Interviewer: This site on an ASCH domain-containing protein sets exposed tyrosines and a leucine among charged side chains and open backbone groups. How can a minibinder cover the greasy parts while satisfying the polar ones?

The target is: MSPILFNTEMVQAILDGRKTVTRRVVKPQPDGRPVPMTKDSCWPGYFAIQGTEEVVQLPYQPGDILWVRETWSRVETGQYLYRADNENPLSFLGWRPSIHMPREAARIFLRVTSVRVERLQWITPQQIDAEGCCEYAYNAKTGRLAPSGPSWFKIMWDKTVKPADWSVYGWDANPWVWVIEFERCKRSENWK

The starting binder is: QEYVPFSLVTQPEYDKGFSPRRQRILRRAAKLRRRLRRERREGESDEALRERVLRELNAFLDSQ

Computed backbone of the complex, before any changes:
């Protein structure tokens, strides 16, 4: 059972039932179109790179169960707190990074239902919704909300990429990305 | 820029230029959004729900 990291906003979108897909850059970026290898091939969990002899490994396969790593904390009694649920800005132990969350603290589990590869900019308005990105934009000048447009996904994507890497993984680079679809599942089912 | 994703402005560490009062209002609006999304009406499409929630959130914000 593999971990997957989400920031607090994305965890909240999962808990809301809005987020059912995530996009992750293919690393390293391939020199050709990745295509799925056959189901019964000697290379399960790999995509072939057209026009080369190279392959890339899928980060996850359909049917995999993932445990979500999120920003977390722990109280003196040993109970876990999660930033996605906590509306109090004060934490007794301070918030800890998701990368350090132990598996025992995991409370959200996902079943991978589909993995494909696409260019980042092929995303549609419906797929932007399924990414759980902001539905609304707040206008500080008017104090009101408006619908978010597709261009806001670009801004949010680039914020997750270091400026030094924008030429390779930023929105304008239009990188190849893994498109990973998933659904929430119960912990007891996941361990079996 | 004049506007920011709603999901971002409601996070605890996001407070650049916003008063404590404005921050509390936005967090209450975030709670309201979550409740309204769970209360989908019979036959209501995702688009209709999103539009209705937007209207109710703006009514709340206008009342503050």
């Amino acid at each position: 059972m593999s971990p997957i990291l989400f920031n607090t906003e994305m965890v909240q979108a999962i808990l809301d039932g809005r987020k059912t897909v995530t996009r992750r850059v293919v690393k390293p970026q391939p020199d050709g179109r990745p295509v799925p290898m056959t189901k019964d091939s000697c290379w399960p969990g790999y995509f072939a790179i057209q026009g080369t002899e190279e392959v890339v490994q899928l980060p996850y396969q359909p049917g995999d169960i993932l445990w979500v790593r999120e920003t977390w904390s722990r109280v003196e009694t040993g109970q876990y707190l999660y930033r996605a649920d906590n509306e109090n800005p004060l934490s007794f132990l301070g918030w800890r990074p998701s990368i350090h969350m132990p598996r025992e603290a995991a409370r959200i589990f996902l079943r991978v239902t589909s993995v494909r590869v696409e260019r980042l900019q092929w995303i549609t308005p419906q797929q932007i919704d399924a990414e759980g990105c902001c539905e609304y934009a707040y206008n500080a000048k008017t104090g009101r909300l408006a619908p978010s447009g597709p261009s806001w996904f670009k801004i949010m994507w680039d914020k997750t990429v270091k400026p030094a890497d924008w030429s390779v993984y930023g929105w304008d680079a239009n990188p190849w990305v893994w498109v990973i679809e998933f659904e929430r599942c119960k912990r007891s089912e996941n361990w079996k | 820029q004049e506007y920011v994703p709603f999901s971002l402005v409601t996070q605890p560490e996001y407070d650049k230029g916003f008063s404590p009062r404005r921050q509390r209002i936005l967090r209450r609006a975030a709670k309201l959004r979550r409740r309204l999304r769970r209360e989908r009406r019979e036959g209501e499409s995702d688009e209709a729900l999103r539009e209705r929630v937007l209207r109710e959130l703006n009514a709340f914000l206008d009342s503050q």

Designer: It begins with a short strand paired to the target's backbone and helices around target Y136, Y138 and L145. Nothing here is assayed; every structure and effect on binding is a model's prediction. Each trial mutates the best design so far, the incumbent.

Interviewer: Binder E2 forms a salt bridge with target K141, and binder R37 forms one with target E135, close to the target's positive R18. With E2->D/R37->Y, should we expect improvement?

Designer: Yes, a large gain is predicted, and both mutations enter the incumbent. D2 only grazes the target, while Y37 lies against target R18 and hydrogen-bonds to Y136. Relief of charge repulsion plausibly helps, though neither mutation is tested alone.

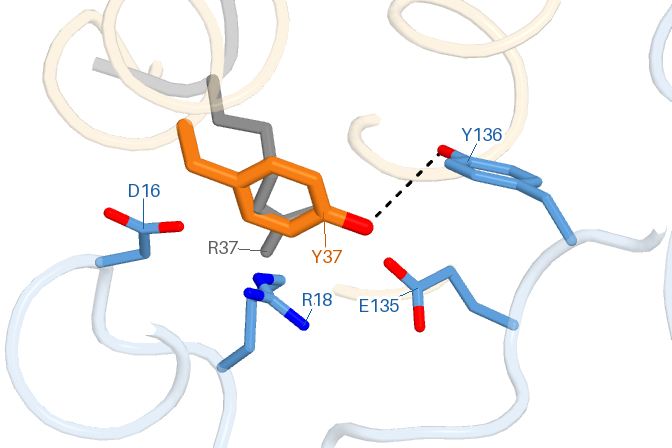
R37->Y beside target D16, R18, E135 and Y136, with the old side chain gray, the new one orange and target residues blue. Each close-up shows one of several predicted models, with close polar atoms joined by dashes; some don't hold up in repeat predictions, and the text doesn't count them.

Interviewer: Binder Y3 touches target A137, N139 and W152, V4 pairs with the backbone of target Y138, and Y37 meets target R18 and Y136. How does Y3->W/V4->I/Y37->R compare with the incumbent?

Designer: It is predicted to bind more weakly. W3 also reaches target Y138 and A146 but loses the hydrogen bond to N139, and I4 keeps the pairing. R37 again puts positive charge near target R18, a possible cost.

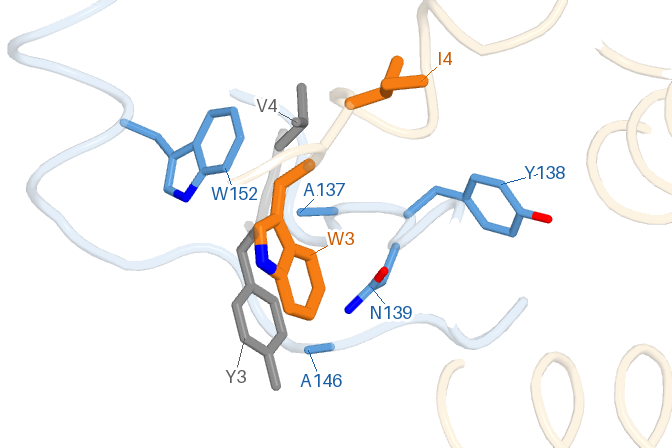
Y3->W/V4->I beside target A137, Y138, N139 and W152.

Interviewer: Binder P5 rests on target W152 and M156, while R33 bridges to target E135 and touches R18 and Y136. If we make P5->Y/R33->Y, do we lose affinity?

Designer: Yes, predicted affinity falls. Y5 meets target S148, W152 and I155. Y33 trades the salt bridge to target E135 for a hydrogen bond, perhaps a poorer match for that acid.

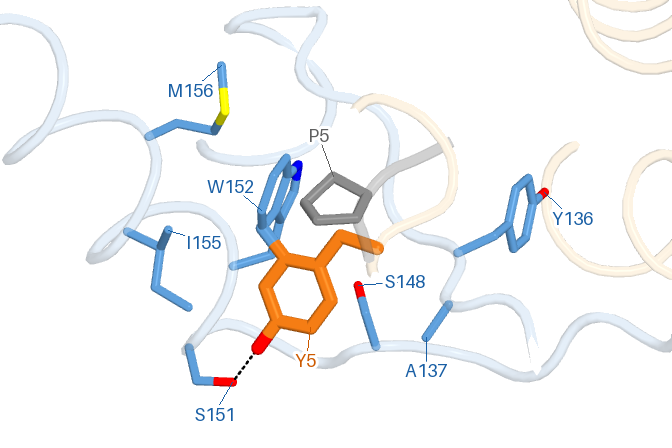
P5->Y beside target S148, W152, I155 and M156.

Interviewer: In the binder's third helix, R50 bridges to target D129 and has a backbone hydrogen bond with Y136, while L61 covers target L145. Should R50->E/L61->Y improve things?

Designer: No, expect a steep decline. The binder sits differently, with E50 against target P125 and Y61 contacting target C134 and P147. An acid facing target D129 may disfavor the original arrangement.

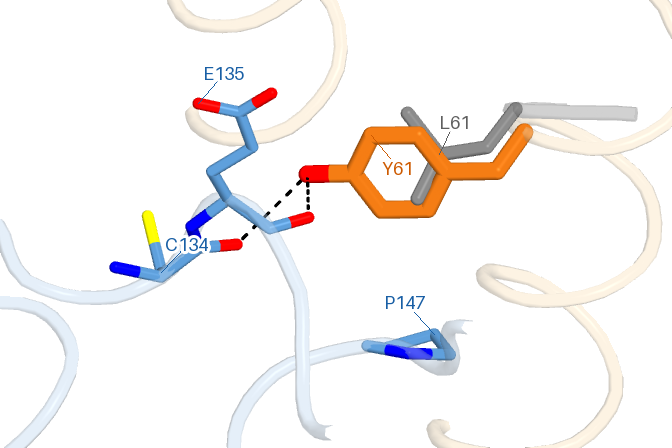
L61->Y near target C134, E135 and P147, with the old binder laid onto the new pose.

Interviewer: Binder D2 brushes target Y138, N139 and A140, and L26 leans on target Y138. How does D2->E/L26->I bind?

Designer: About as well as the incumbent, by prediction, so neither mutation is kept. E2 gains a backbone hydrogen bond with target A140 and touches K141, while I26 still meets target Y138. The added contacts bring no evident benefit.

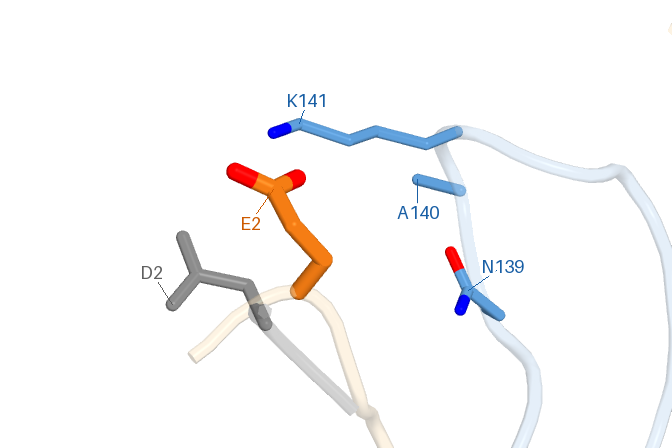
D2->E beside target N139, A140 and K141.

Interviewer: Binder N58 touches target R144 and hydrogen-bonds to the backbone of L145, while L26 meets target Y138 and R50 holds target D129 and Y136. Does L26->I/R50->H/N58->V cost affinity?

Designer: Yes, predicted affinity drops sharply. I26 keeps its contact, H50 touches target D129 without a salt bridge, and V58 scarcely reaches target L145. Since I26 seems tolerated in the previous trial, the lost polar bonds are likelier causes.

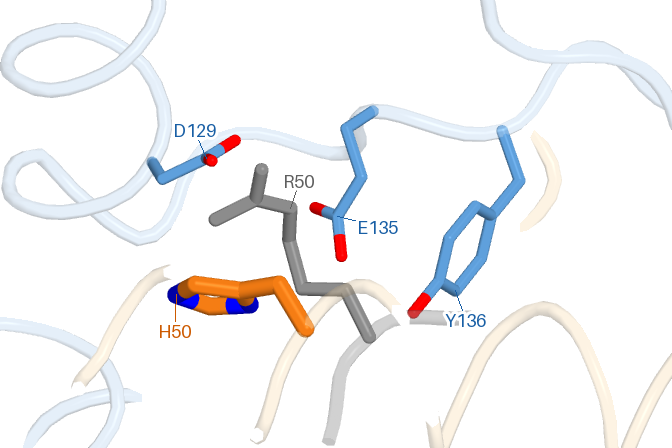
R50->H beside target D129, E135 and Y136.

Interviewer: In the binder's second helix, R22 hydrogen-bonds to target Y138 and R33 bridges to target E135. Would R22->Y/R33->T be an improvement?

Designer: No, a large decline is expected. Y22 still bonds to target Y138, but T33 has no lasting contact. Threonine is probably too short to replace arginine here.

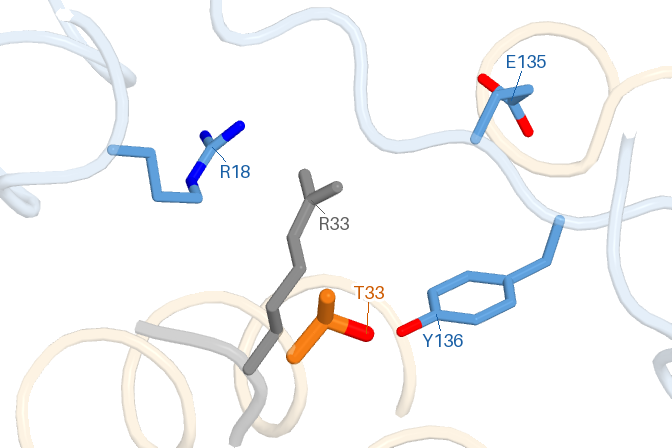
R33->T beside target R18, E135 and Y136.

Interviewer: Binder Y3 contacts target A137, N139 and W152, V4 pairs with target Y138, and V53 covers target Y136. How does Y3->N/V4->W/V53->I compare?

Designer: It is predicted to bind more tightly and becomes the incumbent, with all three mutations. N3 hydrogen-bonds to target N139 and touches W152, W4 keeps the pairing, and I53 stays on target Y136. Binder D2 gains a backbone bond with target A140, while Y37 loses its bond to target Y136. Better strand seating or fuller packing could explain the gain.

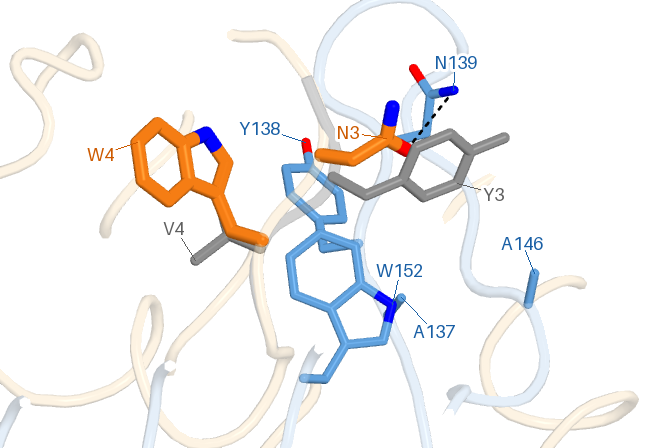
Y3->N/V4->W beside target A137, Y138, N139 and W152.

Interviewer: Binder R34 now bridges to target D16 and D85 and bonds to the backbone of A84, while D62 bridges to target R144. Do we lose affinity with R34->L/D62->N?

Designer: Yes, the computed loss is large. L34 only skims target D16 and N86, and N62 holds target R144 by a hydrogen bond. Removing complementary charges at both places probably hurts.

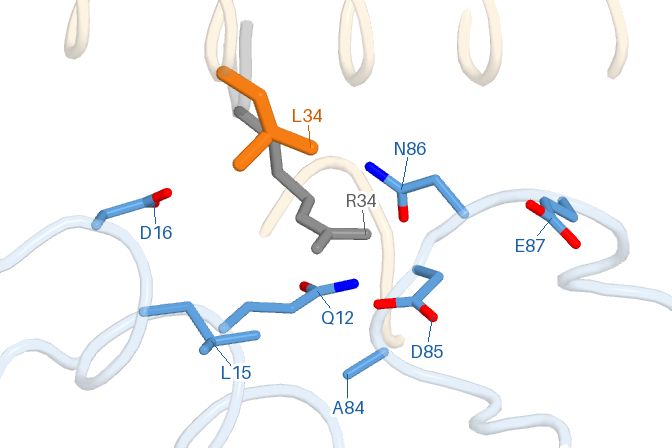
R34->L beside target Q12, D16, A84, D85 and N86.

Interviewer: Binder R22 now lies on target Y138 and bonds to the backbone of A140, and R33 still bridges to target E135. Should we expect a gain from R22->K/R33->W?

Designer: No, expect much weaker binding. K22 hardly reaches either partner, and W33 lies against target R18, C134 and Y136 without the salt bridge. Arginine's combination of reach and charge may matter at both positions.

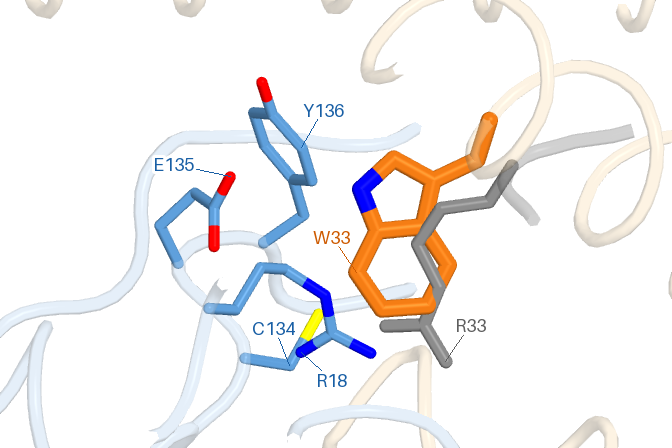
R33->W beside target R18, C134, E135 and Y136.

Interviewer: Binder P5 nestles against target W152, I155 and M156, and E13 bridges to target R83. Describe how P5->M/E13->Q binds.

Designer: More weakly than the incumbent, in the prediction. Neither new residue holds a stable contact, the binder shifts, and its W4 loses the pairing with target Y138. Proline's rigid ring may help position the strand, though the salt bridge disappears too.

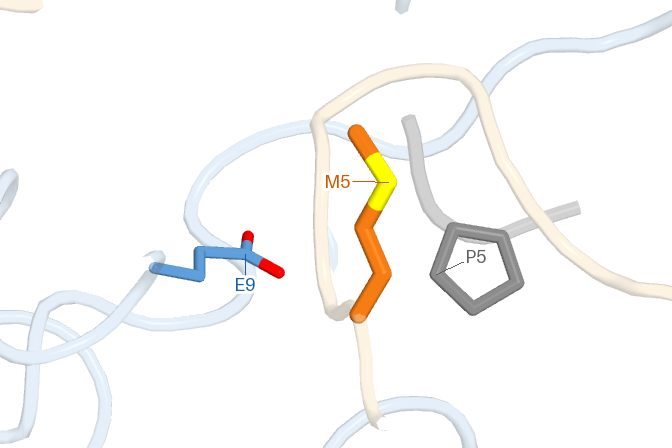
P5->M near target E9, with the old binder laid onto the new pose.

Interviewer: Binder K31 touches target E87, and R33 engages target E135 and Y136. Does affinity fall with K31->S/R33->Q?

Designer: Yes, it is predicted to fall, and the binder shifts. S31 hydrogen-bonds to target E87, while Q33 keeps target Y136 but gives up E135. The missing charge is again a plausible cause.

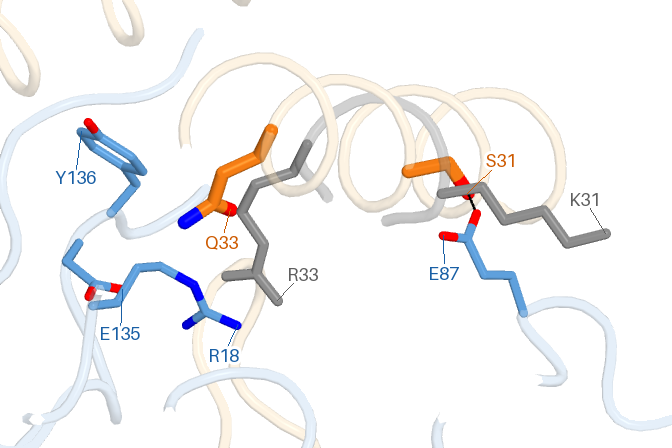
K31->S/R33->Q beside target R18, E87, E135 and Y136.

Interviewer: Binder L8 touches target K159, R22 meets target Y138 and A140, and R34 bridges to target D16 and D85. Should L8->Q/R22->V/R34->Y improve the binder?

Designer: No, a severe decline is predicted. Q8 hydrogen-bonds to target K159, V22 only grazes target Y138, and Y34 rests on target Q12 and N86. Those contacts apparently cannot replace the arginines' polar bonds.

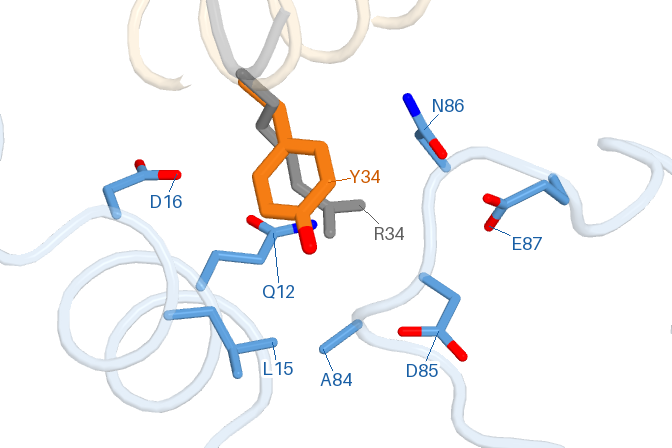
R34->Y beside target Q12, D16, D85 and N86.

Interviewer: Binder N3 contacts target N139 and W152, while Y37 touches target D16 and R18 and now hydrogen-bonds to E135. How does N3->Y/Y37->F compare?

Designer: Its modelled binding is weaker. Y3 makes the same contacts as N3. F37 touches target R18 and E135 without the hydrogen bond, and binder R50 loses its bridge to target D129. That suggests a role for the hydroxyl of Y37 without isolating it.

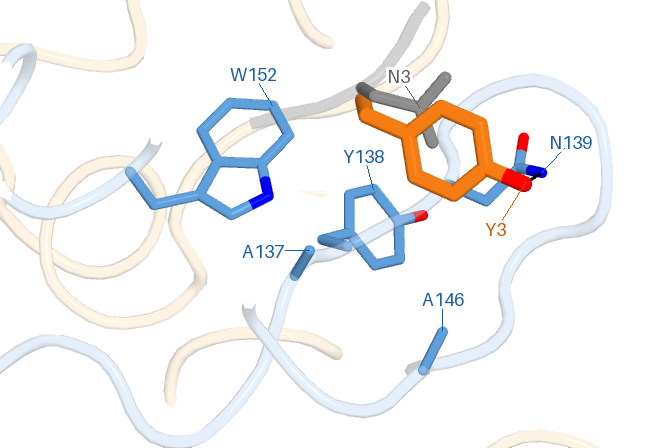
N3->Y beside target A137, N139 and W152.

Interviewer: Binder R33 and Y37 both engage target E135, and L57 covers target Y136 and L145. If we make R33->D/Y37->E/L57->W, do we lose affinity?

Designer: Yes, the predicted loss is large. The binder cannot be placed reliably, so its contacts are unknown. Repulsion from target D16 and E135, or crowding by tryptophan, are only guesses.

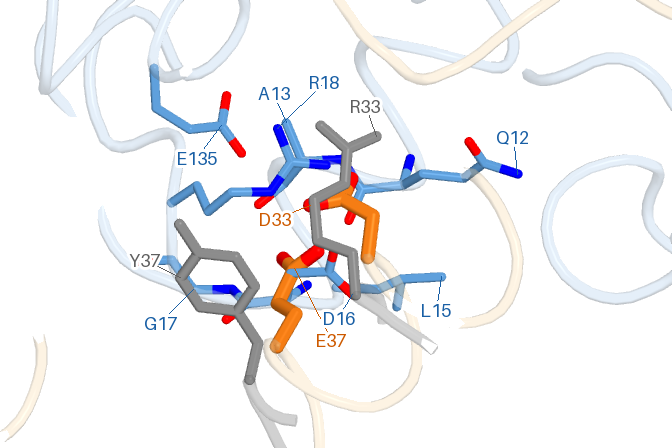
R33->D/Y37->E near target D16, R18 and E135, with the variant laid onto the earlier design's pose.

Interviewer: Binder F6 and L57 both cover target Y136 and L145, and F6 also pairs with the backbone of target Y136. Would you expect F6->S/L57->I to help?

Designer: No, expect a large decline. S6 makes only glancing contacts, I57 retains just target L145, and the binder shifts, losing hydrogen bonds to target N139 and A140. Removing the aromatic ring may undermine the hydrophobic cluster that seats the strand.

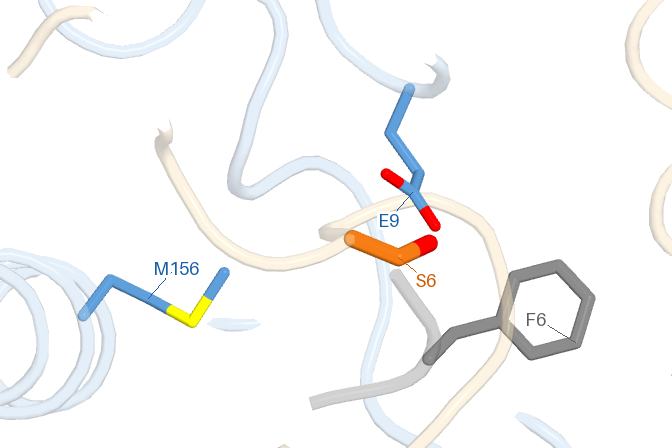
F6->S near target E9 and M156, with the old binder laid onto the new pose.

Interviewer: Which design comes out best overall?

Designer: The one carrying E2->D/Y3->N/V4->W/R37->Y/V53->I. It is predicted to bind far better than the start, with a confidently modelled interface.

Its sequence is: QDNWPFSLVTQPEYDKGFSPRRQRILRRAAKLRRRLYRERREGESDEALRERILRELNAFLDSQ

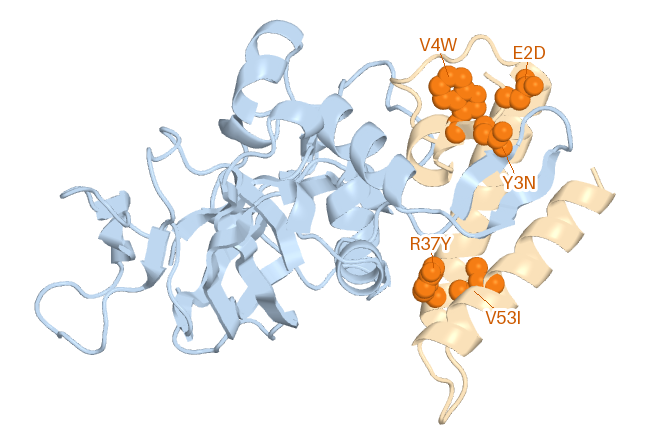
The final complex, with the target pale blue, the binder pale orange and side chains that differ from the start as orange spheres.

Interviewer: What does this target want from a binder?

Designer: The predictions favor backbone pairing of binder positions 2, 4 and 6 with target A140, Y138 and Y136, and proline at 5 against target W152. They also favor hydrophobic cover over target Y136 and L145, supplied by binder F6, I53, L54, L57 and L61.

Around that core, they favor arginines facing acids: binder R33 at target E135, R34 at target D16 and D85, and R50 at target D129. Binder R22 and N58 bond to the target's backbone, and D62 complements target R144. At binder position 37, beside target R18, neutral, hydrogen-bonding tyrosine appears preferable to arginine.

Because the mutations come in groups, each preference is an inference. Together they argue against shrinking F6, replacing P5, exchanging the interface arginines for short or aromatic residues, or placing acids opposite the target's own.